Substitutions in a minibinder against ketosteroid isomerase

The target was ketosteroid isomerase from Sphingomonadaceae.

Target sequence: MKSARELSLASLDAVKSRQRELWLSLFADDAIVEDPVGQSPFDPAGKGHRGHEAIGRFYDMVVAQNTTFEYRIREWYACGNEVASAATFVISNAHATNQQVDLIIIHKANDEGKLTSLRAFWTFPSAD

Starting binder sequence: DEEDEIASYIMELALQYVMKIRGIDPDDYGMKEAALAFKLYKELFEKYTAEEIIKILKDLLRQ

The predicted pose of the binder on its target:
């Protein structure tokens, strides 16, 4: 069974390689993605993206828009079926090149080797 | 659920309005524009219902 740590890296690598179906396959049917956590432009209600349909819409809205995605894990700790990672993302898309985001990501796995939760802690830049 | 879908739709309308008033190509917005649209989203919900907001934004977009 893949650990939370292994699933975390598989998730990030699937995003880097822009493989939508591979990425979705890492999640349990009732998994939740919160990226970022809380109310935001990507999640105006702040309830998270639950299930493959909603997670797929999040992928299409956000991840699919990347022309490049690189990541570096600065530090990580795994406990039971969870991993917390301090990471840096470097993202390019049609609007900007090499945007850097520093964040904390918590991934949780189940006993079937699937992600049940992905929580990314970061904030949008100021509107001003 | 239906509430999430309505919230997402209103956010999309708010973003379209921000791009219109700033003269920005719909394909060329960034995270600052998204943040501004979200600020507008929150301000509108302080005063109006979801139905009222949709009408307001659609009217503004038609101009």
């Amino acid at each position: 069974m893949k650990s939370a740590r292994e699933l975390s890296l598989a998730s990030l690598d699937a995003v880097k390689s822009r493989q939508r179906e591979l990425w979705l396959s890492l999640f349990a049917d009732d998994a939740i993605v919160e990226d970022p956590v809380g109310q935001s432009p990507f999640d105006p209600a702040g309830k998270g993206h639950r299930g493959h349909e909603a997670i797929g819409r999040f992928y299409d809205m956000v991840v699919a828009q990347n022309t490049t995605f690189e990541y570096r894990i600065r530090e990580w700790y795994a406990c039971g079926n969870e991993v917390a990672s301090a990471a840096t993302f470097v993202i390019s898309n049609a609007h900007a090149t090499n945007q850097q985001v520093d964040l904390i990501i918590i991934h949780k796995a189940n006993d079937e080797g699937k992600l049940t939760s992905l929580r990314a802690f970061w904030t949008f830049p100021s509107a001003d | 659920d239906e509430e999430d879908e309505i919230a997402s739709y209103i956010m999309e309308l708010a973003l379209q309005y921000v791009m219109k008033i700033r003269g920005i190509d719909p394909d060329d917005y960034g995270m600052k524009e998204a943040a501004l649209a979200f600020k507008l989203y929150k301000e509108l919900f302080e005063k109006y219902t979801a139905e009222e907001i949709i009408k307001i934004l659609k009217d503004l977009l038609r101009q």

All structures and binding outcomes here were predicted by computation, and none was measured.

The first step made M11Q and L36Q in the starting binder, the initial reference. Met11, in helix 1, had rested on target Pro41 and Pro44, and Leu36, in helix 2, on target Ala127. Predicted affinity increased, and this design became the reference. Gln11 kept the Pro44 contact, while Gln36 added a hydrogen bond to the Ala127 backbone. That bond, impossible for a leucine side chain, may have helped, though neither substitution was tested alone.

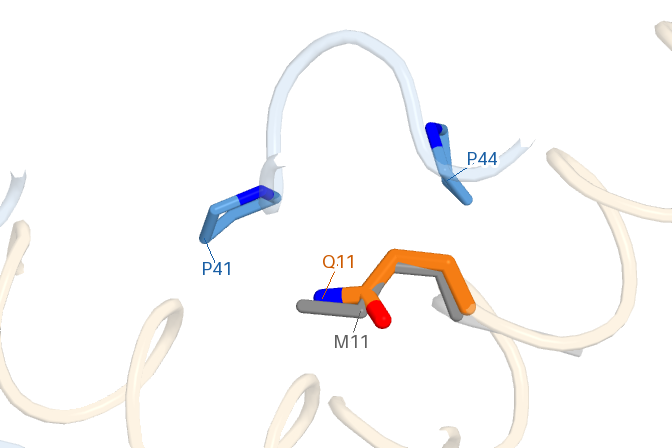
M11Q beside target Pro41 and Pro44, with the old side chain gray, the new one orange and target residues blue. These views use one predicted model apiece and draw its polar contacts as dashes; the text counts only contacts that most of the models share.

Step 2 combined M31Q and Q36H. Met31, in helix 2, had lain against target Trp122, Phe124 and Pro125, while Gln36 bonded to target Ala127. The pair ranked lower and was dropped. Gln31 lost Trp122, and His36 only grazed Ala127. Either a polar amide on a hydrophobic patch or the missing hydrogen bond could have been responsible.

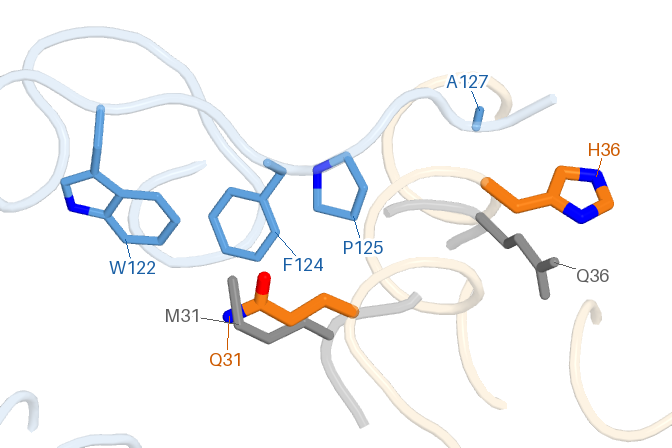
M31Q and Q36H with target Trp122, Phe124, Pro125 and Ala127.

Step 3 made E3F and A7G in helix 1, where Glu3 had formed a salt bridge with target Lys47 and Ala7 had touched target Ala45. The calculation disfavored the variant. Both new residues made only glancing contact, despite gains elsewhere, including a salt bridge from binder Glu5 to target Arg57. Losing the Lys47 pairing may have hurt, and glycine also tends to loosen helices.

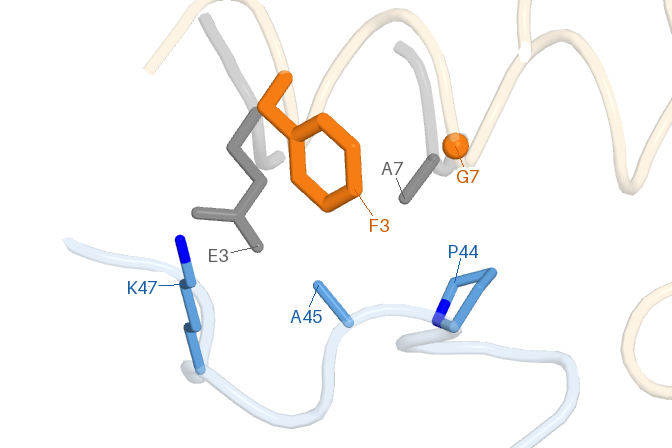
E3F and A7G near target Pro44, Ala45 and Lys47.

Step 4 introduced A35L and F38Y in helix 2. Ala35 had met target Ala127, and Phe38 had covered target Gln39, Ser40, Pro41 and Pro44. The design underperformed severely in silico. It could not be placed reliably on the target, so no contacts were available to explain the loss.

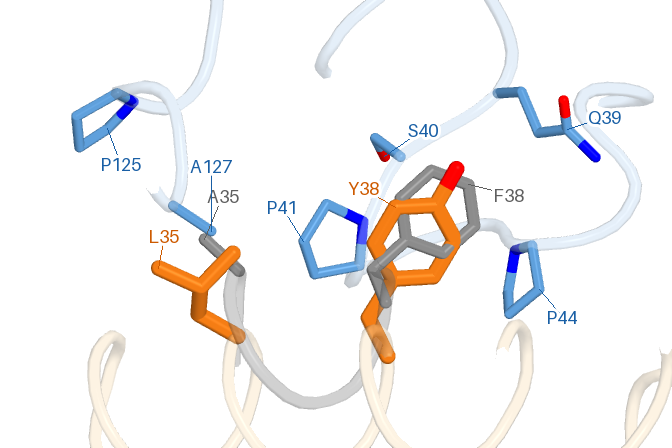
A35L and F38Y with target Gln39, Ser40, Pro41, Pro44, Pro125 and Ala127.

Step 5 altered the loop between the helices with I24F and D28Y. Ile24 had lacked a consistent partner, while Asp28 had touched and hydrogen-bonded to target His95. Predicted affinity rose sharply, and both were carried into a new reference. Phe24 now met His95, and Tyr28 lay along target Asn93, Ala94 and His95. Binder Tyr29 traded its backbone bond to His95 for contacts with target Phe42 and Met61. The added rings probably offered a broader packing surface and reseated the loop, though their separate shares were unknown.

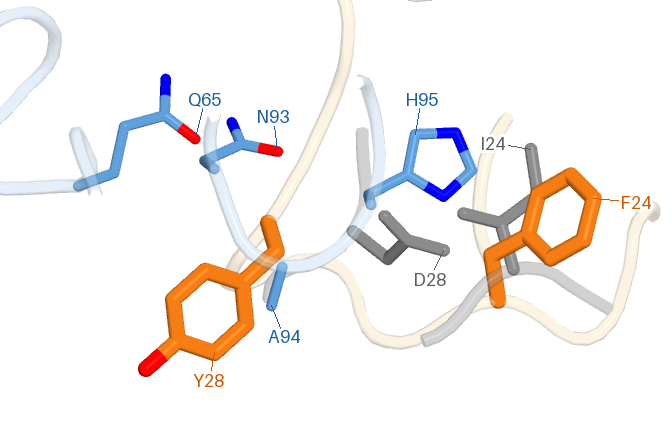
I24F and D28Y near target Gln65, Asn93, Ala94 and His95, with the old binder overlaid on the new pose.

Step 6 paired D4A with Y29F. Asp4, in helix 1, had formed a salt bridge with target Lys47. Tyr29 had leaned on target Phe42 and Gln65, with hydrogen bonds to Met61, Gln65 and Asn93. The pair was predicted to stabilize the complex and joined the reference. Ala4 lost the salt bridge, while Phe29 kept the packing and its own backbone bonds to Gln65 and Asn93. The hydroxyl's bonds were gone, but perhaps they had never repaid the cost of shedding water. The contacts alone did not explain the gain.

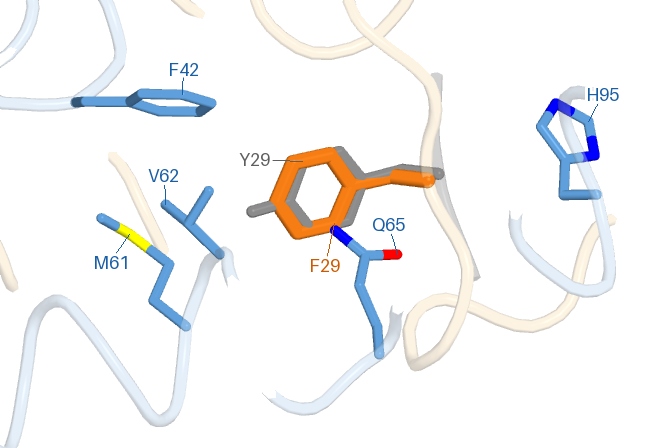
Y29F among target Phe42, Met61, Val62, Gln65 and His95.

Step 7 tried F29Q and Q36M. Phe29 had engaged target Phe42, Gln65 and Asn93, and Gln36 the backbone of target Ala127. The variant ranked far lower. Gln29 merely brushed target Met61 and His95, binder Tyr28 lost its packing, and Met36 touched Ala127 without a hydrogen bond. The ring at 29 may have anchored the loop, although the change at 36 could also have contributed.

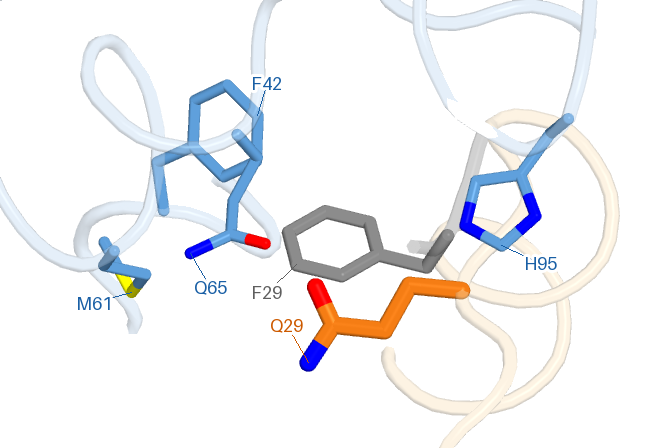
F29Q with target Phe42, Met61, Gln65 and His95.

Step 8 made S8D and Y41F. Ser8, in helix 1, had skimmed target Pro44, against which Tyr41 of helix 2 rested. Predicted affinity was essentially unchanged, so the reference stood. Phe41 retained the proline contact, suggesting that the ring sufficed. Asp8 sat near the like charge of target Asp43 with no evident net penalty.

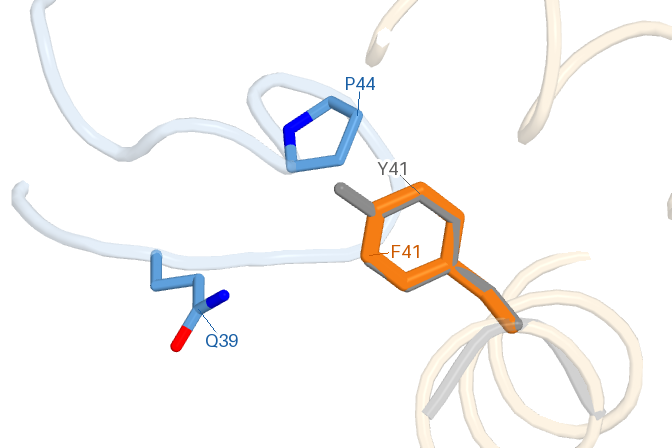
Y41F beside target Gln39 and Pro44.

Step 9 combined M31L with Y41F. Met31 had nestled against target Val101, Trp122, Phe124 and Pro125, its backbone bonded to Gln99, while Tyr41 met target Pro44. The design ranked about level and was not adopted. Leu31 exchanged Val101 for packing against target Phe42 and Gln99 but kept the rest, and Phe41 stayed on Pro44. Leucine apparently supplied comparable hydrophobic surface.

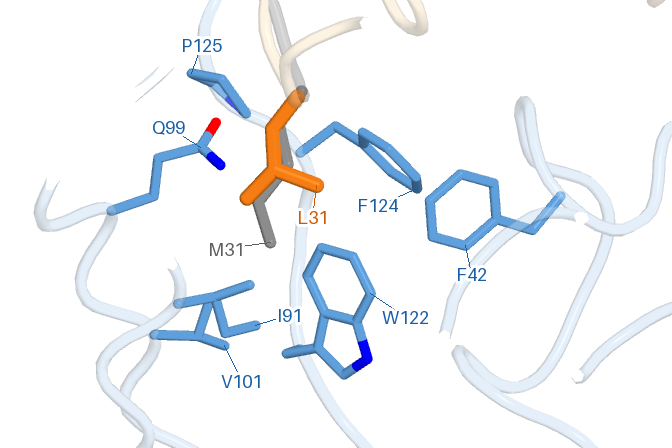
M31L among target Phe42, Ile91, Gln99, Val101, Trp122, Phe124 and Pro125.

Step 10 introduced M31Q and A34L. Met31 had occupied that same patch, and Ala34, a helical turn away, had touched target Pro41 and Phe124. Predicted affinity decreased. Gln31 lost target Val101, Trp122 and the Gln99 bond. Leu34 additionally reached target Phe42, but binder Met19 and Phe24 left target His95. Glutamine again seemed too polar, and extra bulk at 34 may have shifted the binder.

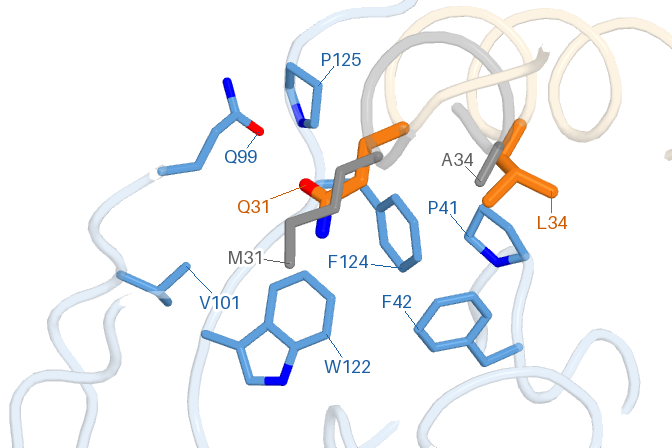
M31Q and A34L with target Pro41, Phe42, Gln99, Val101, Trp122, Phe124 and Pro125.

Step 11 joined Q11M to M31L. Gln11 had contacted target Pro41 and Pro44, and Met31 the patch around target Trp122. The calculation showed no clear preference, leaving the reference in place. Met11 covered both prolines, and Leu31 behaved as before. This hinted that the first step's gain owed more to Q36L's reverse, L36Q, than to M11Q.

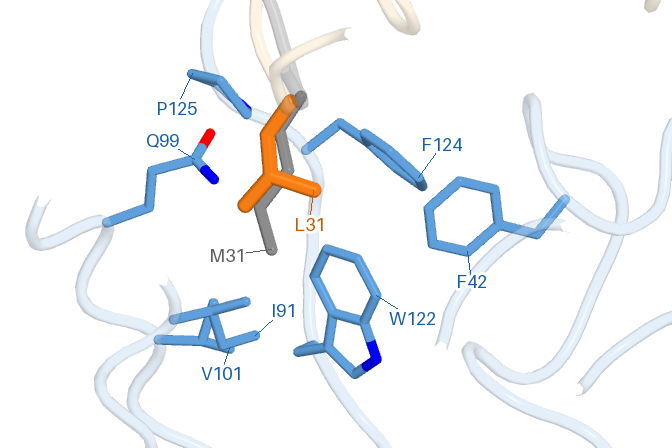
M31L against target Phe42, Trp122, Phe124 and their neighbors.

Step 12 made Y28R and F38Q. Tyr28 had lain on target Asn93 and Ala94, and Phe38 across target Gln39, Ser40, Pro41 and Pro44. The pair was predicted to destabilize the complex greatly. Arg28 found no lasting partner, and Gln38 bonded to the Gln39 backbone but lost Pro44. Binder Phe29 also left target Phe42. New hydrogen bonds apparently could not replace the aromatic packing.

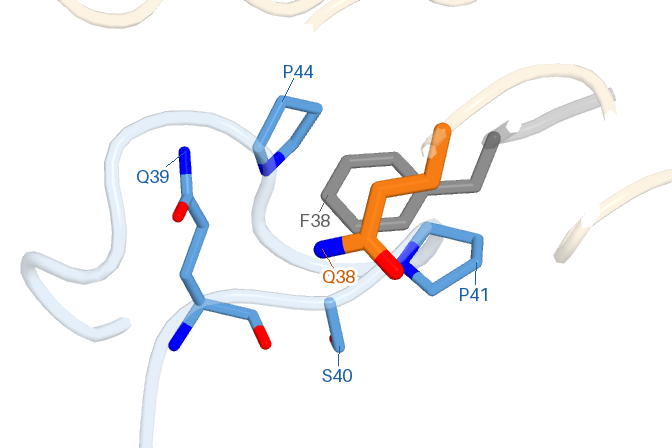
F38Q beside target Gln39, Ser40, Pro41 and Pro44.

Step 13 tested Y28F and E33Q. Tyr28 had contacted target Asn93 and Ala94, while Glu33, in helix 2, had touched and hydrogen-bonded to target His95. Predicted affinity fell steeply. Phe28 moved to target Met61, Gln33 disengaged, and binder Phe29 lost its backbone bonds. The tyrosine hydroxyl, the glutamate charge or both may have held the loop in position.

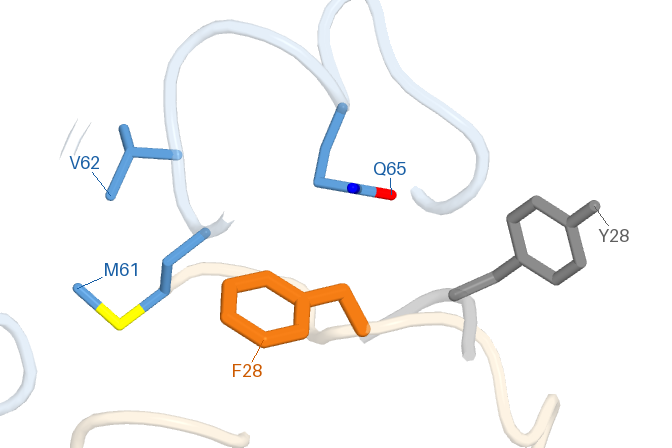
Y28F near target Met61, Val62 and Gln65, with the old binder overlaid on the new pose.

Step 14 combined F24I and F38L. Phe24 had rested on target His95, and Phe38 on the target loop around Pro41. The variant underperformed in silico. Leu38 kept the same partners, whereas Ile24 had no stable contact and binder Met19 and Tyr28 lost their packing. That pattern pointed toward position 24, without clearing F38L.

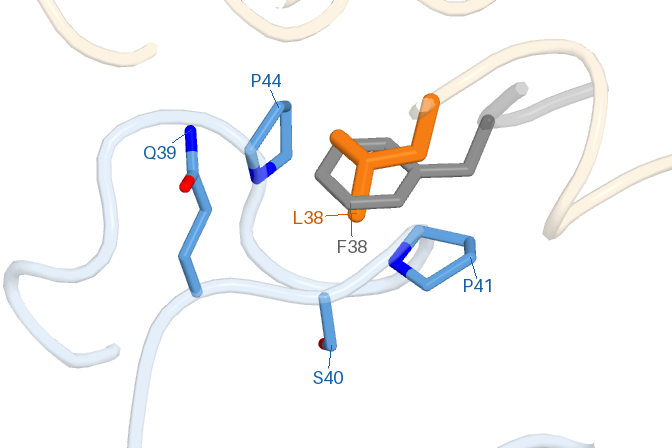
F38L with target Gln39, Ser40, Pro41 and Pro44.

Step 15 brought F24V and F29P. Phe24 had met target His95, and Phe29 target Phe42, Gln65 and Asn93. The design ranked lower. Both replacements only grazed His95, and binder Met31 lost its bond to target Gln99. The smaller side chains probably lacked reach, and proline also has no backbone NH to donate.

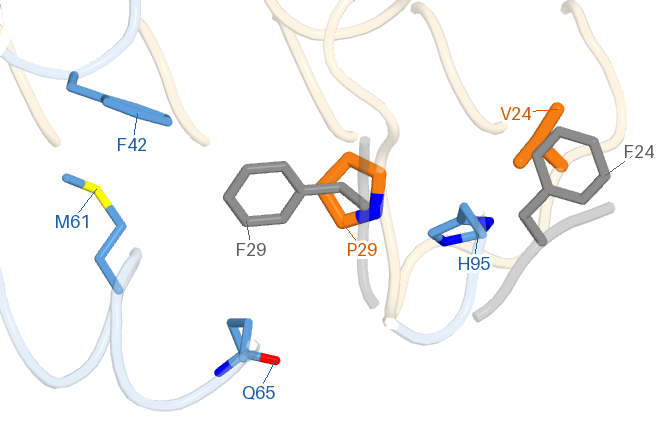
F24V and F29P near target Phe42, Met61, Gln65 and His95.

Step 16 made K32H and A34K in helix 2. Lys32 had lightly touched target Pro125 through Asp128, and Ala34 had sat against target Pro41 and Phe124. The calculation strongly disfavored the pair. His32 bonded to the backbone of target Ser126 and Ala127, and Lys34 reached target Phe42, but binder Met19 and Phe24 lost target His95. A long, charged side chain among nonpolar rings was a plausible cause.

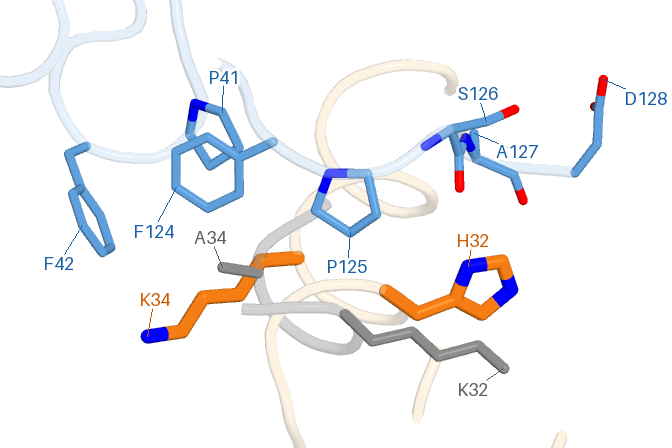
K32H and A34K with target Pro41, Phe42 and Phe124 through Asp128.

Step 17 paired G30T with K32N. Gly30, in the binder loop, had skimmed target His95, Ala96 and Gln99, and Lys32 the target's C-terminal tail. Predicted affinity decreased. Thr30 pressed against His95 and Asn32 bonded to target Asp128, yet binder Met19 and Phe24 came away from His95, and binder Tyr28 from target Asn93. The loop may have needed glycine's small size or flexibility.

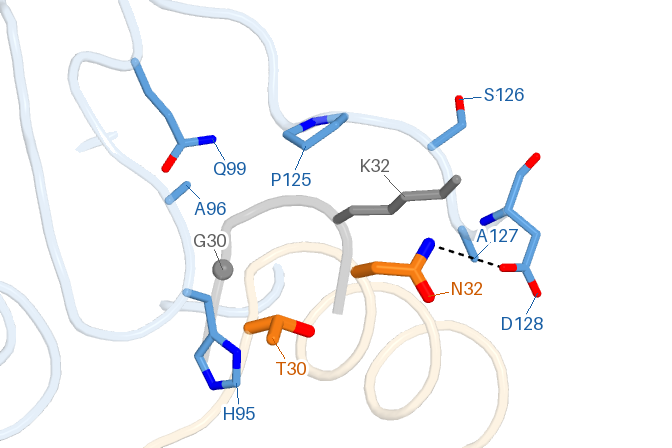
G30T and K32N near target His95, Ala96, Gln99 and Pro125 through Asp128.

The best design was the reference from step 6, carrying D4A, M11Q, I24F, D28Y, Y29F and L36Q. It ranked far above the start, and its interface was predicted with confidence.

Final binder sequence: DEEAEIASYIQELALQYVMKIRGFDPDYFGMKEAAQAFKLYKELFEKYTAEEIIKILKDLLRQ

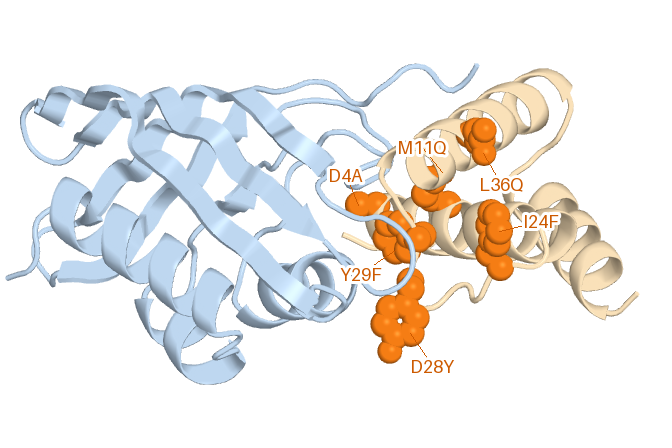
The final complex, with the target pale blue, the binder pale orange and side chains that differ from the start as orange spheres.

Against this target, the predictions favored an aromatic binder loop: Phe24 on target His95, Tyr28 on target Asn93 and Ala94, and Phe29 on target Phe42 and Gln65. In helix 2 they favored methionine or leucine at 31 for the patch around target Trp122, a small alanine at 34, and Phe38 across target Pro41 and Pro44. Polar support came from binder Glu33 to target His95, binder Gln36 to the target Ala127 backbone, and binder Asp1, Glu3 and Glu5 facing target Lys47 and Arg57. Binder position 11 accepted glutamine or methionine, and 41 tyrosine or phenylalanine.

The calculation disfavored designs that removed the loop's rings, put glutamine at 31 or enlarged positions 30, 34 or 35. Even the conservative pair Y28F and E33Q fared badly, and new hydrogen bonds did not rescue variants whose loop packing slipped. Because substitutions always came in pairs, these preferences for individual positions remained inferences.